Side-chain swaps in a minibinder against a RelE/ParE family toxin

The target was a type II toxin-antitoxin system RelE/ParE family toxin from Rhizobium daejeonense.

Target sequence: MIDHVKKLPAKFYRTESGRQPVREWLLDLSEEDRKIVGDDIRTAEFGWPIGMPLCRPMSGANGLWEIRTNLPGGRISRVLFCVHDGQMALLHGFIKKTQKTPQPELKLAEQRMRGLK

Starting binder sequence: MTEAEYREAFQEFLELRRELYEKMEEANASGDSSSDSESAAEIRAMRRKRRKELRELIKAYEELFAQAQ

All structures here were computed, and every effect on binding is a prediction drawn from them rather than a measurement.

The first trial made the swap R55->E in the binder's second helix, where the arginine had no steady contact with the target. Computed binding went down. The glutamate formed a salt bridge with target R42, but binder L54 stopped resting against R42, and binder R50 lost its hydrogen bond to target T43. The new charge pair may have cost more in neighboring contacts than it returned. The starting design remained the parent sequence, the best so far and the basis for the next trial.

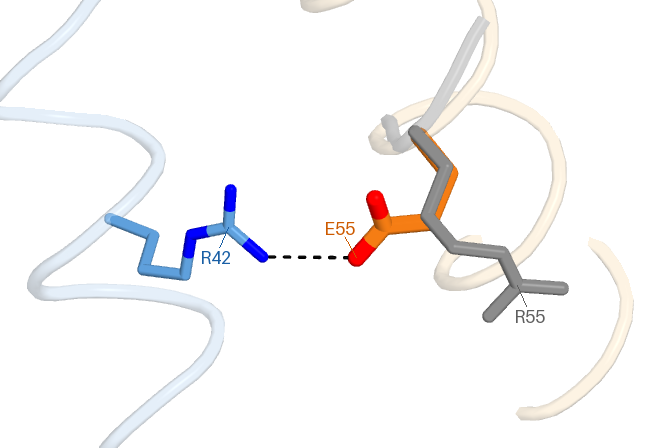
R55->E beside target R42, with the old side chain gray, the new one orange and the target's residues blue. In every panel, a dashed line is a polar contact in that particular model; some don't hold up in repeat predictions, and the text doesn't count them.

Trial 2 tried Y21->M in the first helix. The tyrosine had hydrogen-bonded to target D40 and lain against target T69 and N70. Predicted binding was about the same, and the swap was not kept. Methionine still met T69 and N70, and its backbone hydrogen-bonded to N70, perhaps offsetting the lost bond to D40.

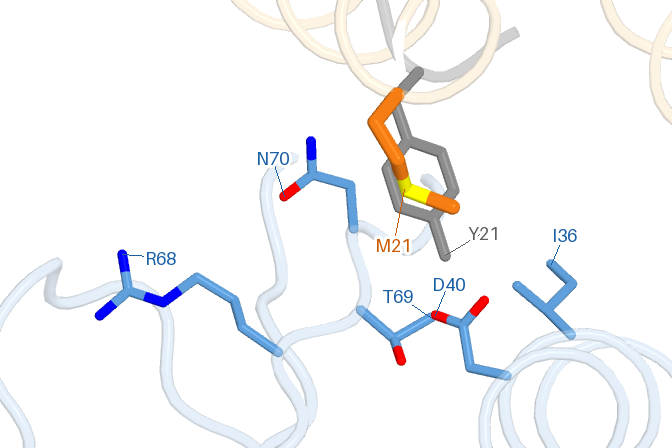
Y21->M with target I36, D40, R68, T69 and N70.

Trial 3 paired R51->K with E62->N, both in the second helix. R51 had formed a salt bridge with target D39, and E62 had rested on target V5. The pair was predicted to diminish binding greatly and was dropped. The lysine only grazed D39, and the asparagine scarcely reached target H4, V5 and F46. Shorter reach may have mattered at either position, but the two effects could not be separated.

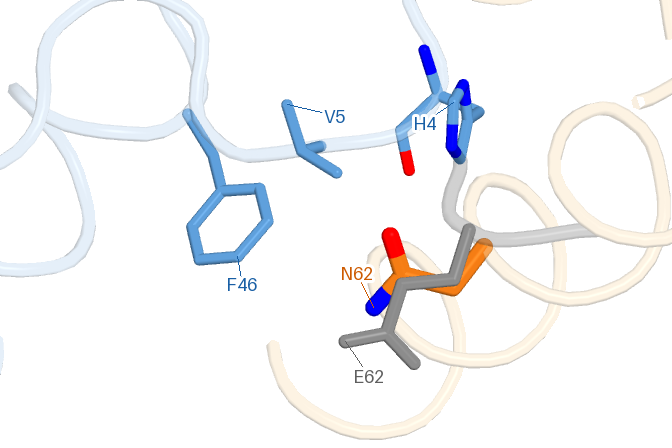
E62->N near target H4, V5 and F46.

Trial 4 combined R17->N and R50->Y, one on each helix. Both arginines had formed salt bridges with target D40. R17 had also touched target L54 and hydrogen-bonded to the backbone of target R68, while R50 had bonded to target T43. Computed binding fell sharply, so the parent sequence stood. N17 made only faint contact, whereas Y50 lay against target D39 and hydrogen-bonded to D40 and T43. Binder Y21 also lost its bond to D40. Removing both positive partners of that aspartate was a plausible cause, though neither swap was tested alone here.

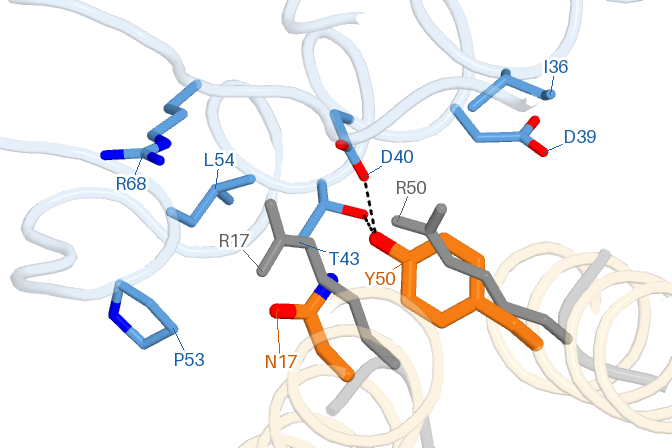
R17->N and R50->Y among target residues including D39, D40, T43, L54 and R68.

In trial 5, F10->W changed a first-helix ring that had nestled among target T43, F46, G47 and I50. The variant was predicted to bind far worse and was set aside. It could not be placed reliably on the target, so its contacts were unknown. The larger indole ring may not have fitted the space that phenylalanine occupied.

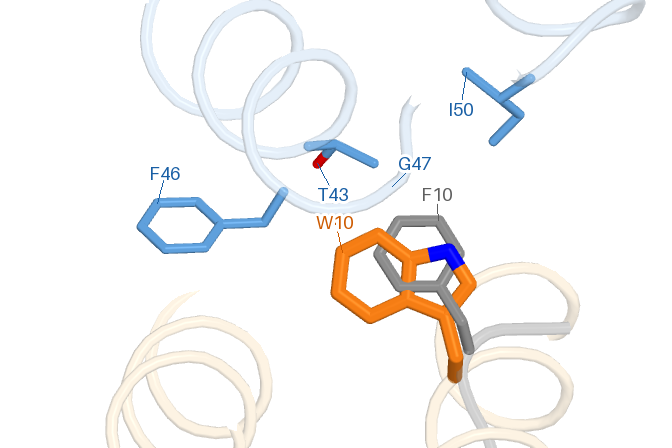
F10->W with target T43, F46, G47 and I50.

Trial 6 made M24->Q in the first helix, where methionine had lain along the target strand at N70, L71 and P72. This swap was predicted to boost binding and entered the parent sequence. Glutamine covered the same residues, and new hydrogen bonds appeared nearby: binder N28 to the backbone of L71, binder R47 to the backbone of N70, and the backbone of binder Y21 to N70. A polar side chain of similar length probably suited the strand's exposed polar groups. The gain came despite lost links from binder E3, Y21 and R47 to target K7, D40 and E32, respectively.

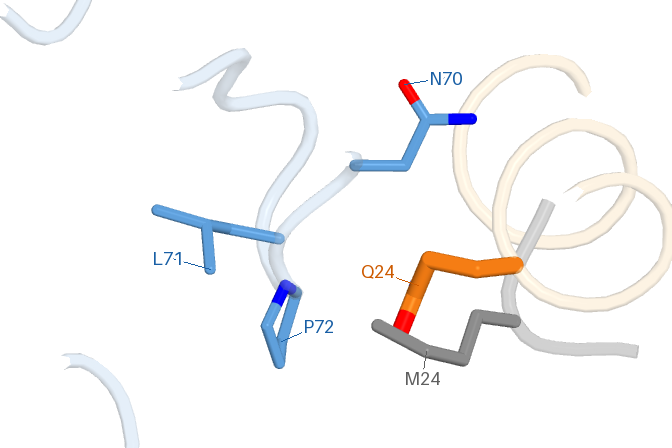
M24->Q alongside target N70, L71 and P72.

Trial 7 introduced L14->N at a first-helix leucine that had only brushed target T43 and I50. Computed binding hardly moved, and leucine stayed. The asparagine likewise just grazed I50, while contacts elsewhere were both gained and lost. Leucine's hydrophobic surface apparently contributed little at this edge of the interface.

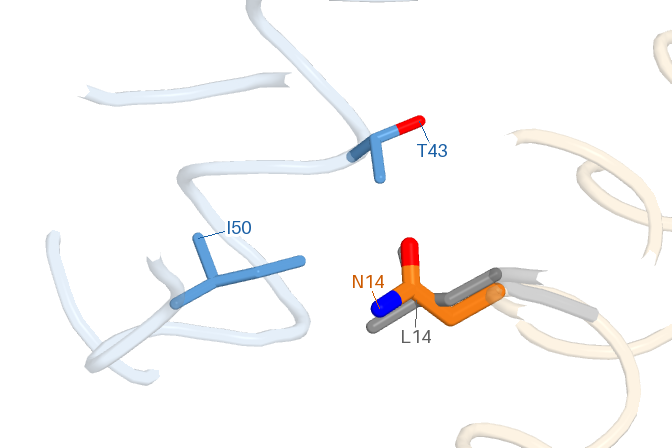
L14->N near target T43 and I50.

Trial 8 made two first-helix swaps, Y6->M and R17->W. Y6 had hydrogen-bonded to the backbone of target F46, and R17 had engaged target D40, L54 and R68. Predicted binding dropped steeply, and neither swap was kept. No trustworthy arrangement of the complex emerged. Methionine lacks tyrosine's hydroxyl and tryptophan cannot form a salt bridge, so either change, or both, could have been responsible.

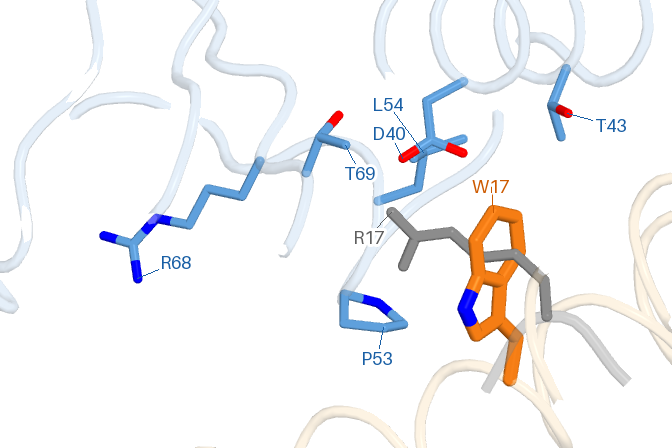
R17->W with target residues including D40, L54 and R68.

Trial 9 applied Q24->V to the glutamine that spanned target N70, L71 and P72. The result was predicted to bind worse, so glutamine remained. Of those residues valine reached only N70, and binder N28 lost its bond to the L71 backbone. New hydrogen bonds from binder Y21 to target D40 and binder E25 to N70 did not make up the difference. A short, branched side chain probably covered too little of the strand.

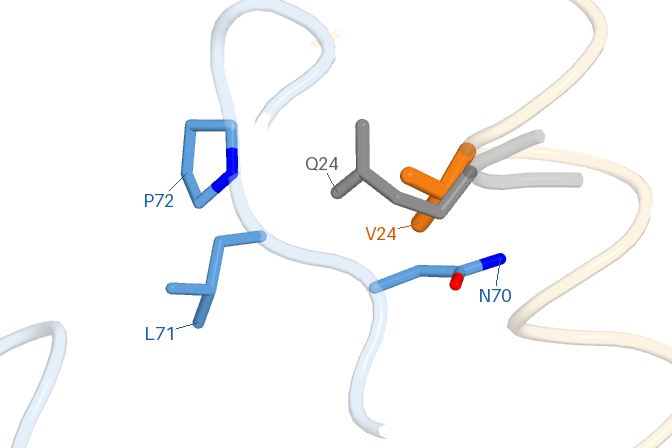
Q24->V alongside target N70, L71 and P72.

Trial 10 tested R51->D. The arginine had leaned on target K35 and D39, forming a salt bridge with the latter. Computed binding went far down, and the swap was discarded. The model gave no dependable placement, but a negative charge facing D39 would be expected to repel it, and aspartate is also poor at sustaining a helix.

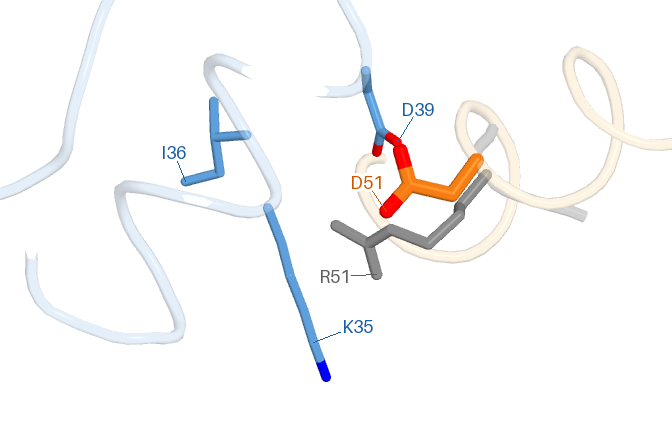
R51->D near target K35, I36 and D39, with the variant laid onto the parent sequence's pose.

Trial 11 made F10->H, changing the ring that sat among target T43, F46, G47 and I50. This was predicted to diminish binding severely, and phenylalanine was retained. Histidine kept contact with G47 and I50 but no longer pressed against T43 or F46. Since both a larger ring and a smaller, more polar one had fared badly, this patch seemed to favor phenylalanine's size and hydrophobicity together.

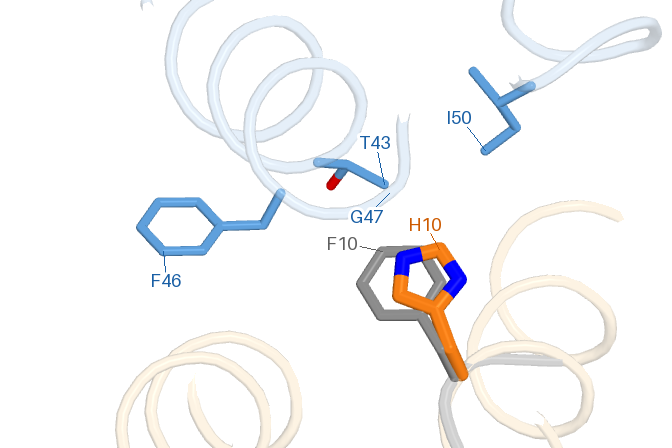
F10->H with target T43, F46, G47 and I50.

In trial 12, L14->V replaced the leucine that lightly touched target T43 and I50. The variant was predicted to bind much worse and was not carried forward. Valine actually settled against I50, although binder R50 lost its packing with target D39. These contacts did not explain so large a drop. Because asparagine had been tolerated, one possibility was that valine's branching next to the backbone disturbed the helix.

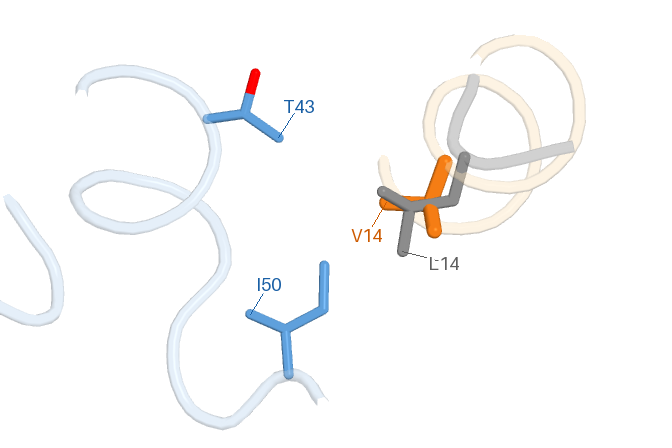
L14->V near target T43 and I50.

Trial 13 brought R47->L to the second helix. The arginine had lain against target I36 and hydrogen-bonded to the backbone of target N70. A large fall in computed binding left the parent sequence unchanged. The variant's position on the target was uncertain. Leucine could in principle cover I36, but its side chain cannot donate a hydrogen bond, so the link to N70 may have been what it lacked.

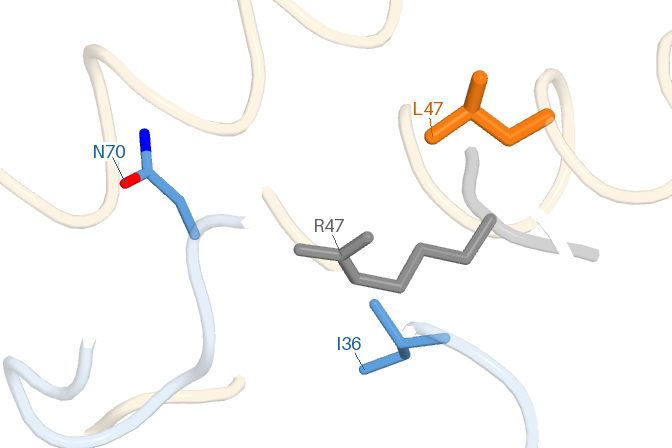
R47->L near target I36 and N70, with the variant superimposed on the parent sequence's pose.

Trial 14 tried R18->L at a first-helix arginine that had made only glancing contact with target P53. Computed binding went down sharply, and arginine stayed. No reliable bound structure was obtained, and the slight original contact offered no explanation. Arginine's charge or its preference for solvent might have mattered in ways that contacts did not reveal.

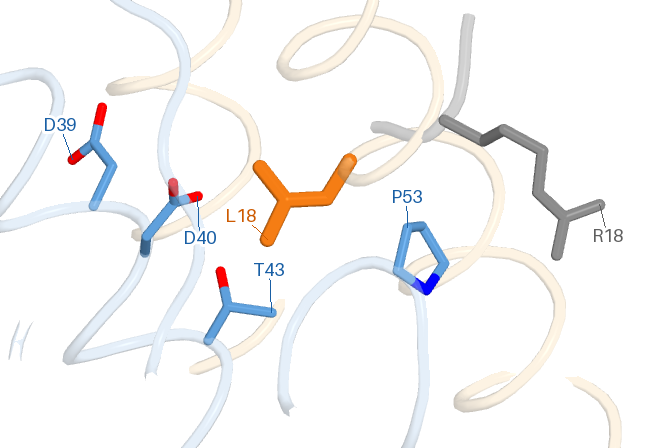
R18->L with target D39, D40, T43 and P53, the variant overlaid on the parent sequence's pose.

Trial 15 made I58->F in the second helix, where isoleucine had rested against target R42 and F46. The swap was predicted to diminish binding greatly and was rejected. Phenylalanine touched the same residues, but binder Y6 lost its bond to the F46 backbone and binder F10 came away from target T43. The extra bulk may have shifted the first helix out of position.

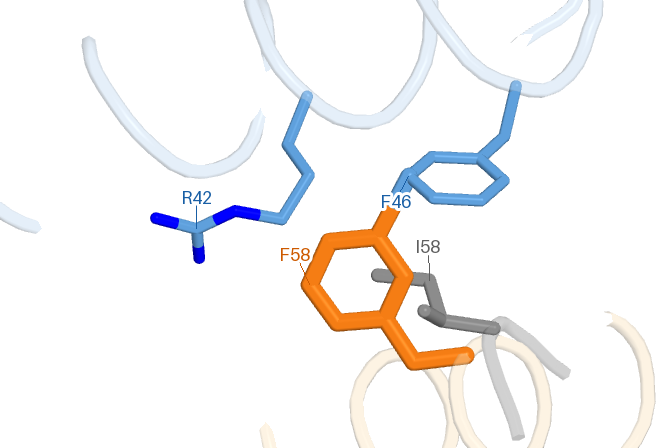
I58->F beside target R42 and F46.

Trial 16 joined Y21->Q in the first helix with Y61->W in the second. Y21 had touched target R68 and N70, its backbone bonding to N70, and Y61 had lain across target V5, K6, K7 and F46. Computed binding went up, and both swaps entered the parent sequence. Q21 kept the backbone bond. W61 still covered V5, K7 and F46 and added a hydrogen bond to the V5 backbone. Tryptophan's broad ring and NH donor plausibly suited that loop, but the gain could not be assigned to either swap.

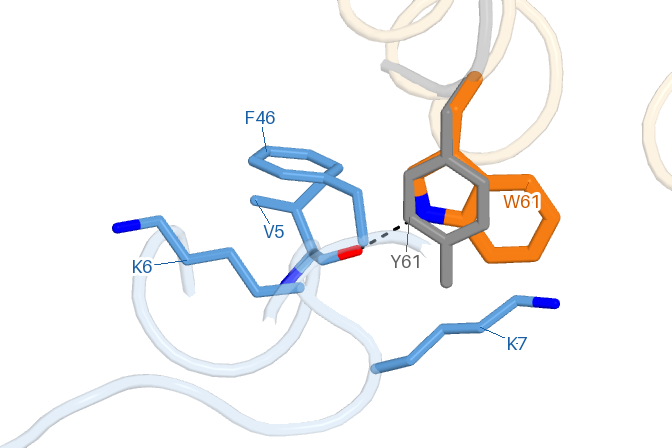
Y61->W with target V5, K6, K7 and F46.

Trial 17 tested R50->Y alone. The arginine had formed a salt bridge with target D40 and hydrogen bonds to target T43 and the backbone of target D39. The variant was predicted to bind better and became the parent sequence. Tyrosine laid its ring against D39 and hydrogen-bonded to D40 and T43. Binder Q21 bonded more extensively to target N70, and binder L54 reached T43, although binder F10 left target I50. A rigid ring tipped with a hydroxyl apparently fitted this target helix well. The same swap had accompanied a large loss in trial 4, which cast suspicion on R17->N, though the parent sequence had also changed since then.

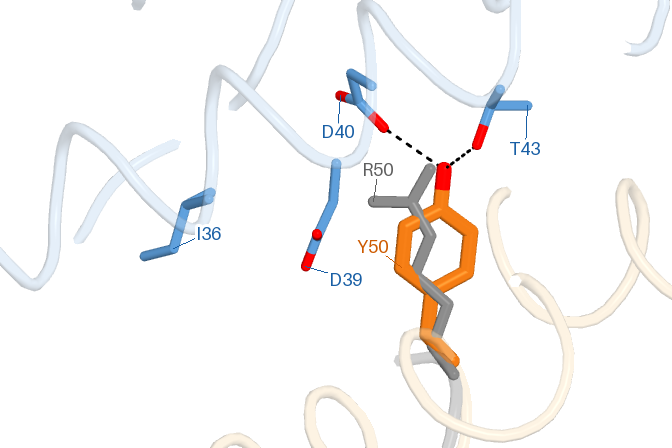
R50->Y with target I36, D39, D40 and T43.

Trial 18 combined S37->P and R51->S. S37, in the binder's loop, had made no steady target contact, while R51 had formed its salt bridge with target D39. Predicted binding was essentially unchanged, and neither swap was adopted. Proline made no steady contact either, and serine hydrogen-bonded to D39. Unless proline concealed a loss, a neutral hydrogen bond could stand in for the salt bridge here, so losing that bridge alone was a doubtful explanation for trial 3.

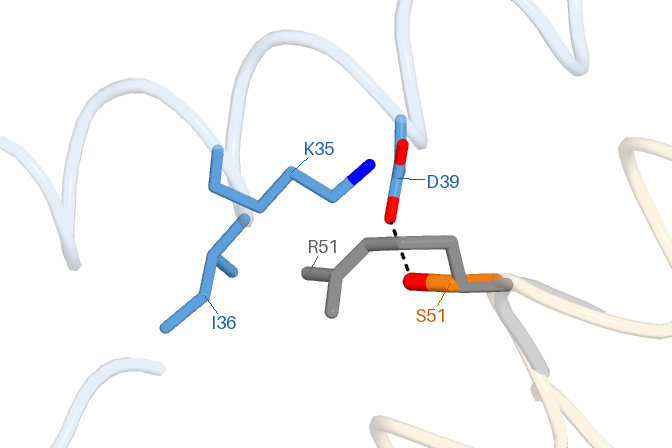
R51->S near target K35, I36 and D39.

The best design overall came from trial 17. It carried Y21->Q, M24->Q, R50->Y and Y61->W, had a confidently modeled interface, and was predicted to bind far better than the starting design.

Final binder sequence: MTEAEYREAFQEFLELRRELQEKQEEANASGDSSSDSESAAEIRAMRRKYRKELRELIKAWEELFAQAQ

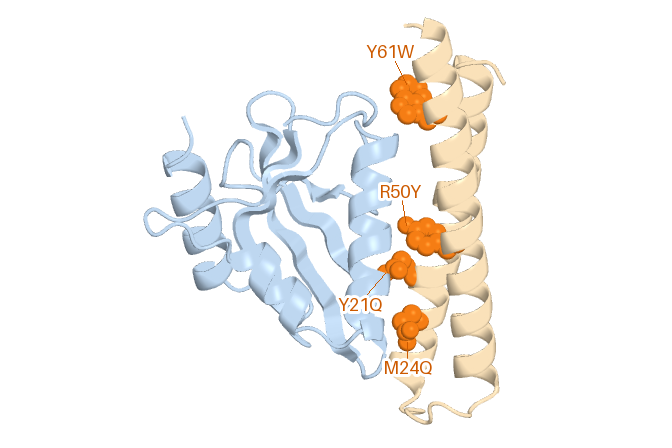
The whole final complex, with the target pale blue, the binder pale orange and the side chains that differ from the start as orange spheres.

Against the target helix bearing D39, D40 and T43, the predictions favored a mix of charge and hydrogen bonding: binder R17 paired with D40, a tyrosine at binder position 50, and a hydrogen-bond donor such as arginine at 51. The case for R17 rested on its contacts and on double swaps. Around target F46, they favored phenylalanine at binder position 10 and isoleucine at 58, with binder Y6 bonding to the target backbone.

Along the target strand from N70 to P72, the predictions favored polar side chains, with glutamine at binder position 24 and binder N28 and R47 bonding to the backbone. Glutamine at binder position 21 was favored jointly with tryptophan at 61, which met the target's V5 loop. The binder changes they disfavored were extra bulk at 10 or 58, histidine at 10, acidic residues at 51 or 55, valine at 14 or 24, and leucine in place of arginine at 18 or 47.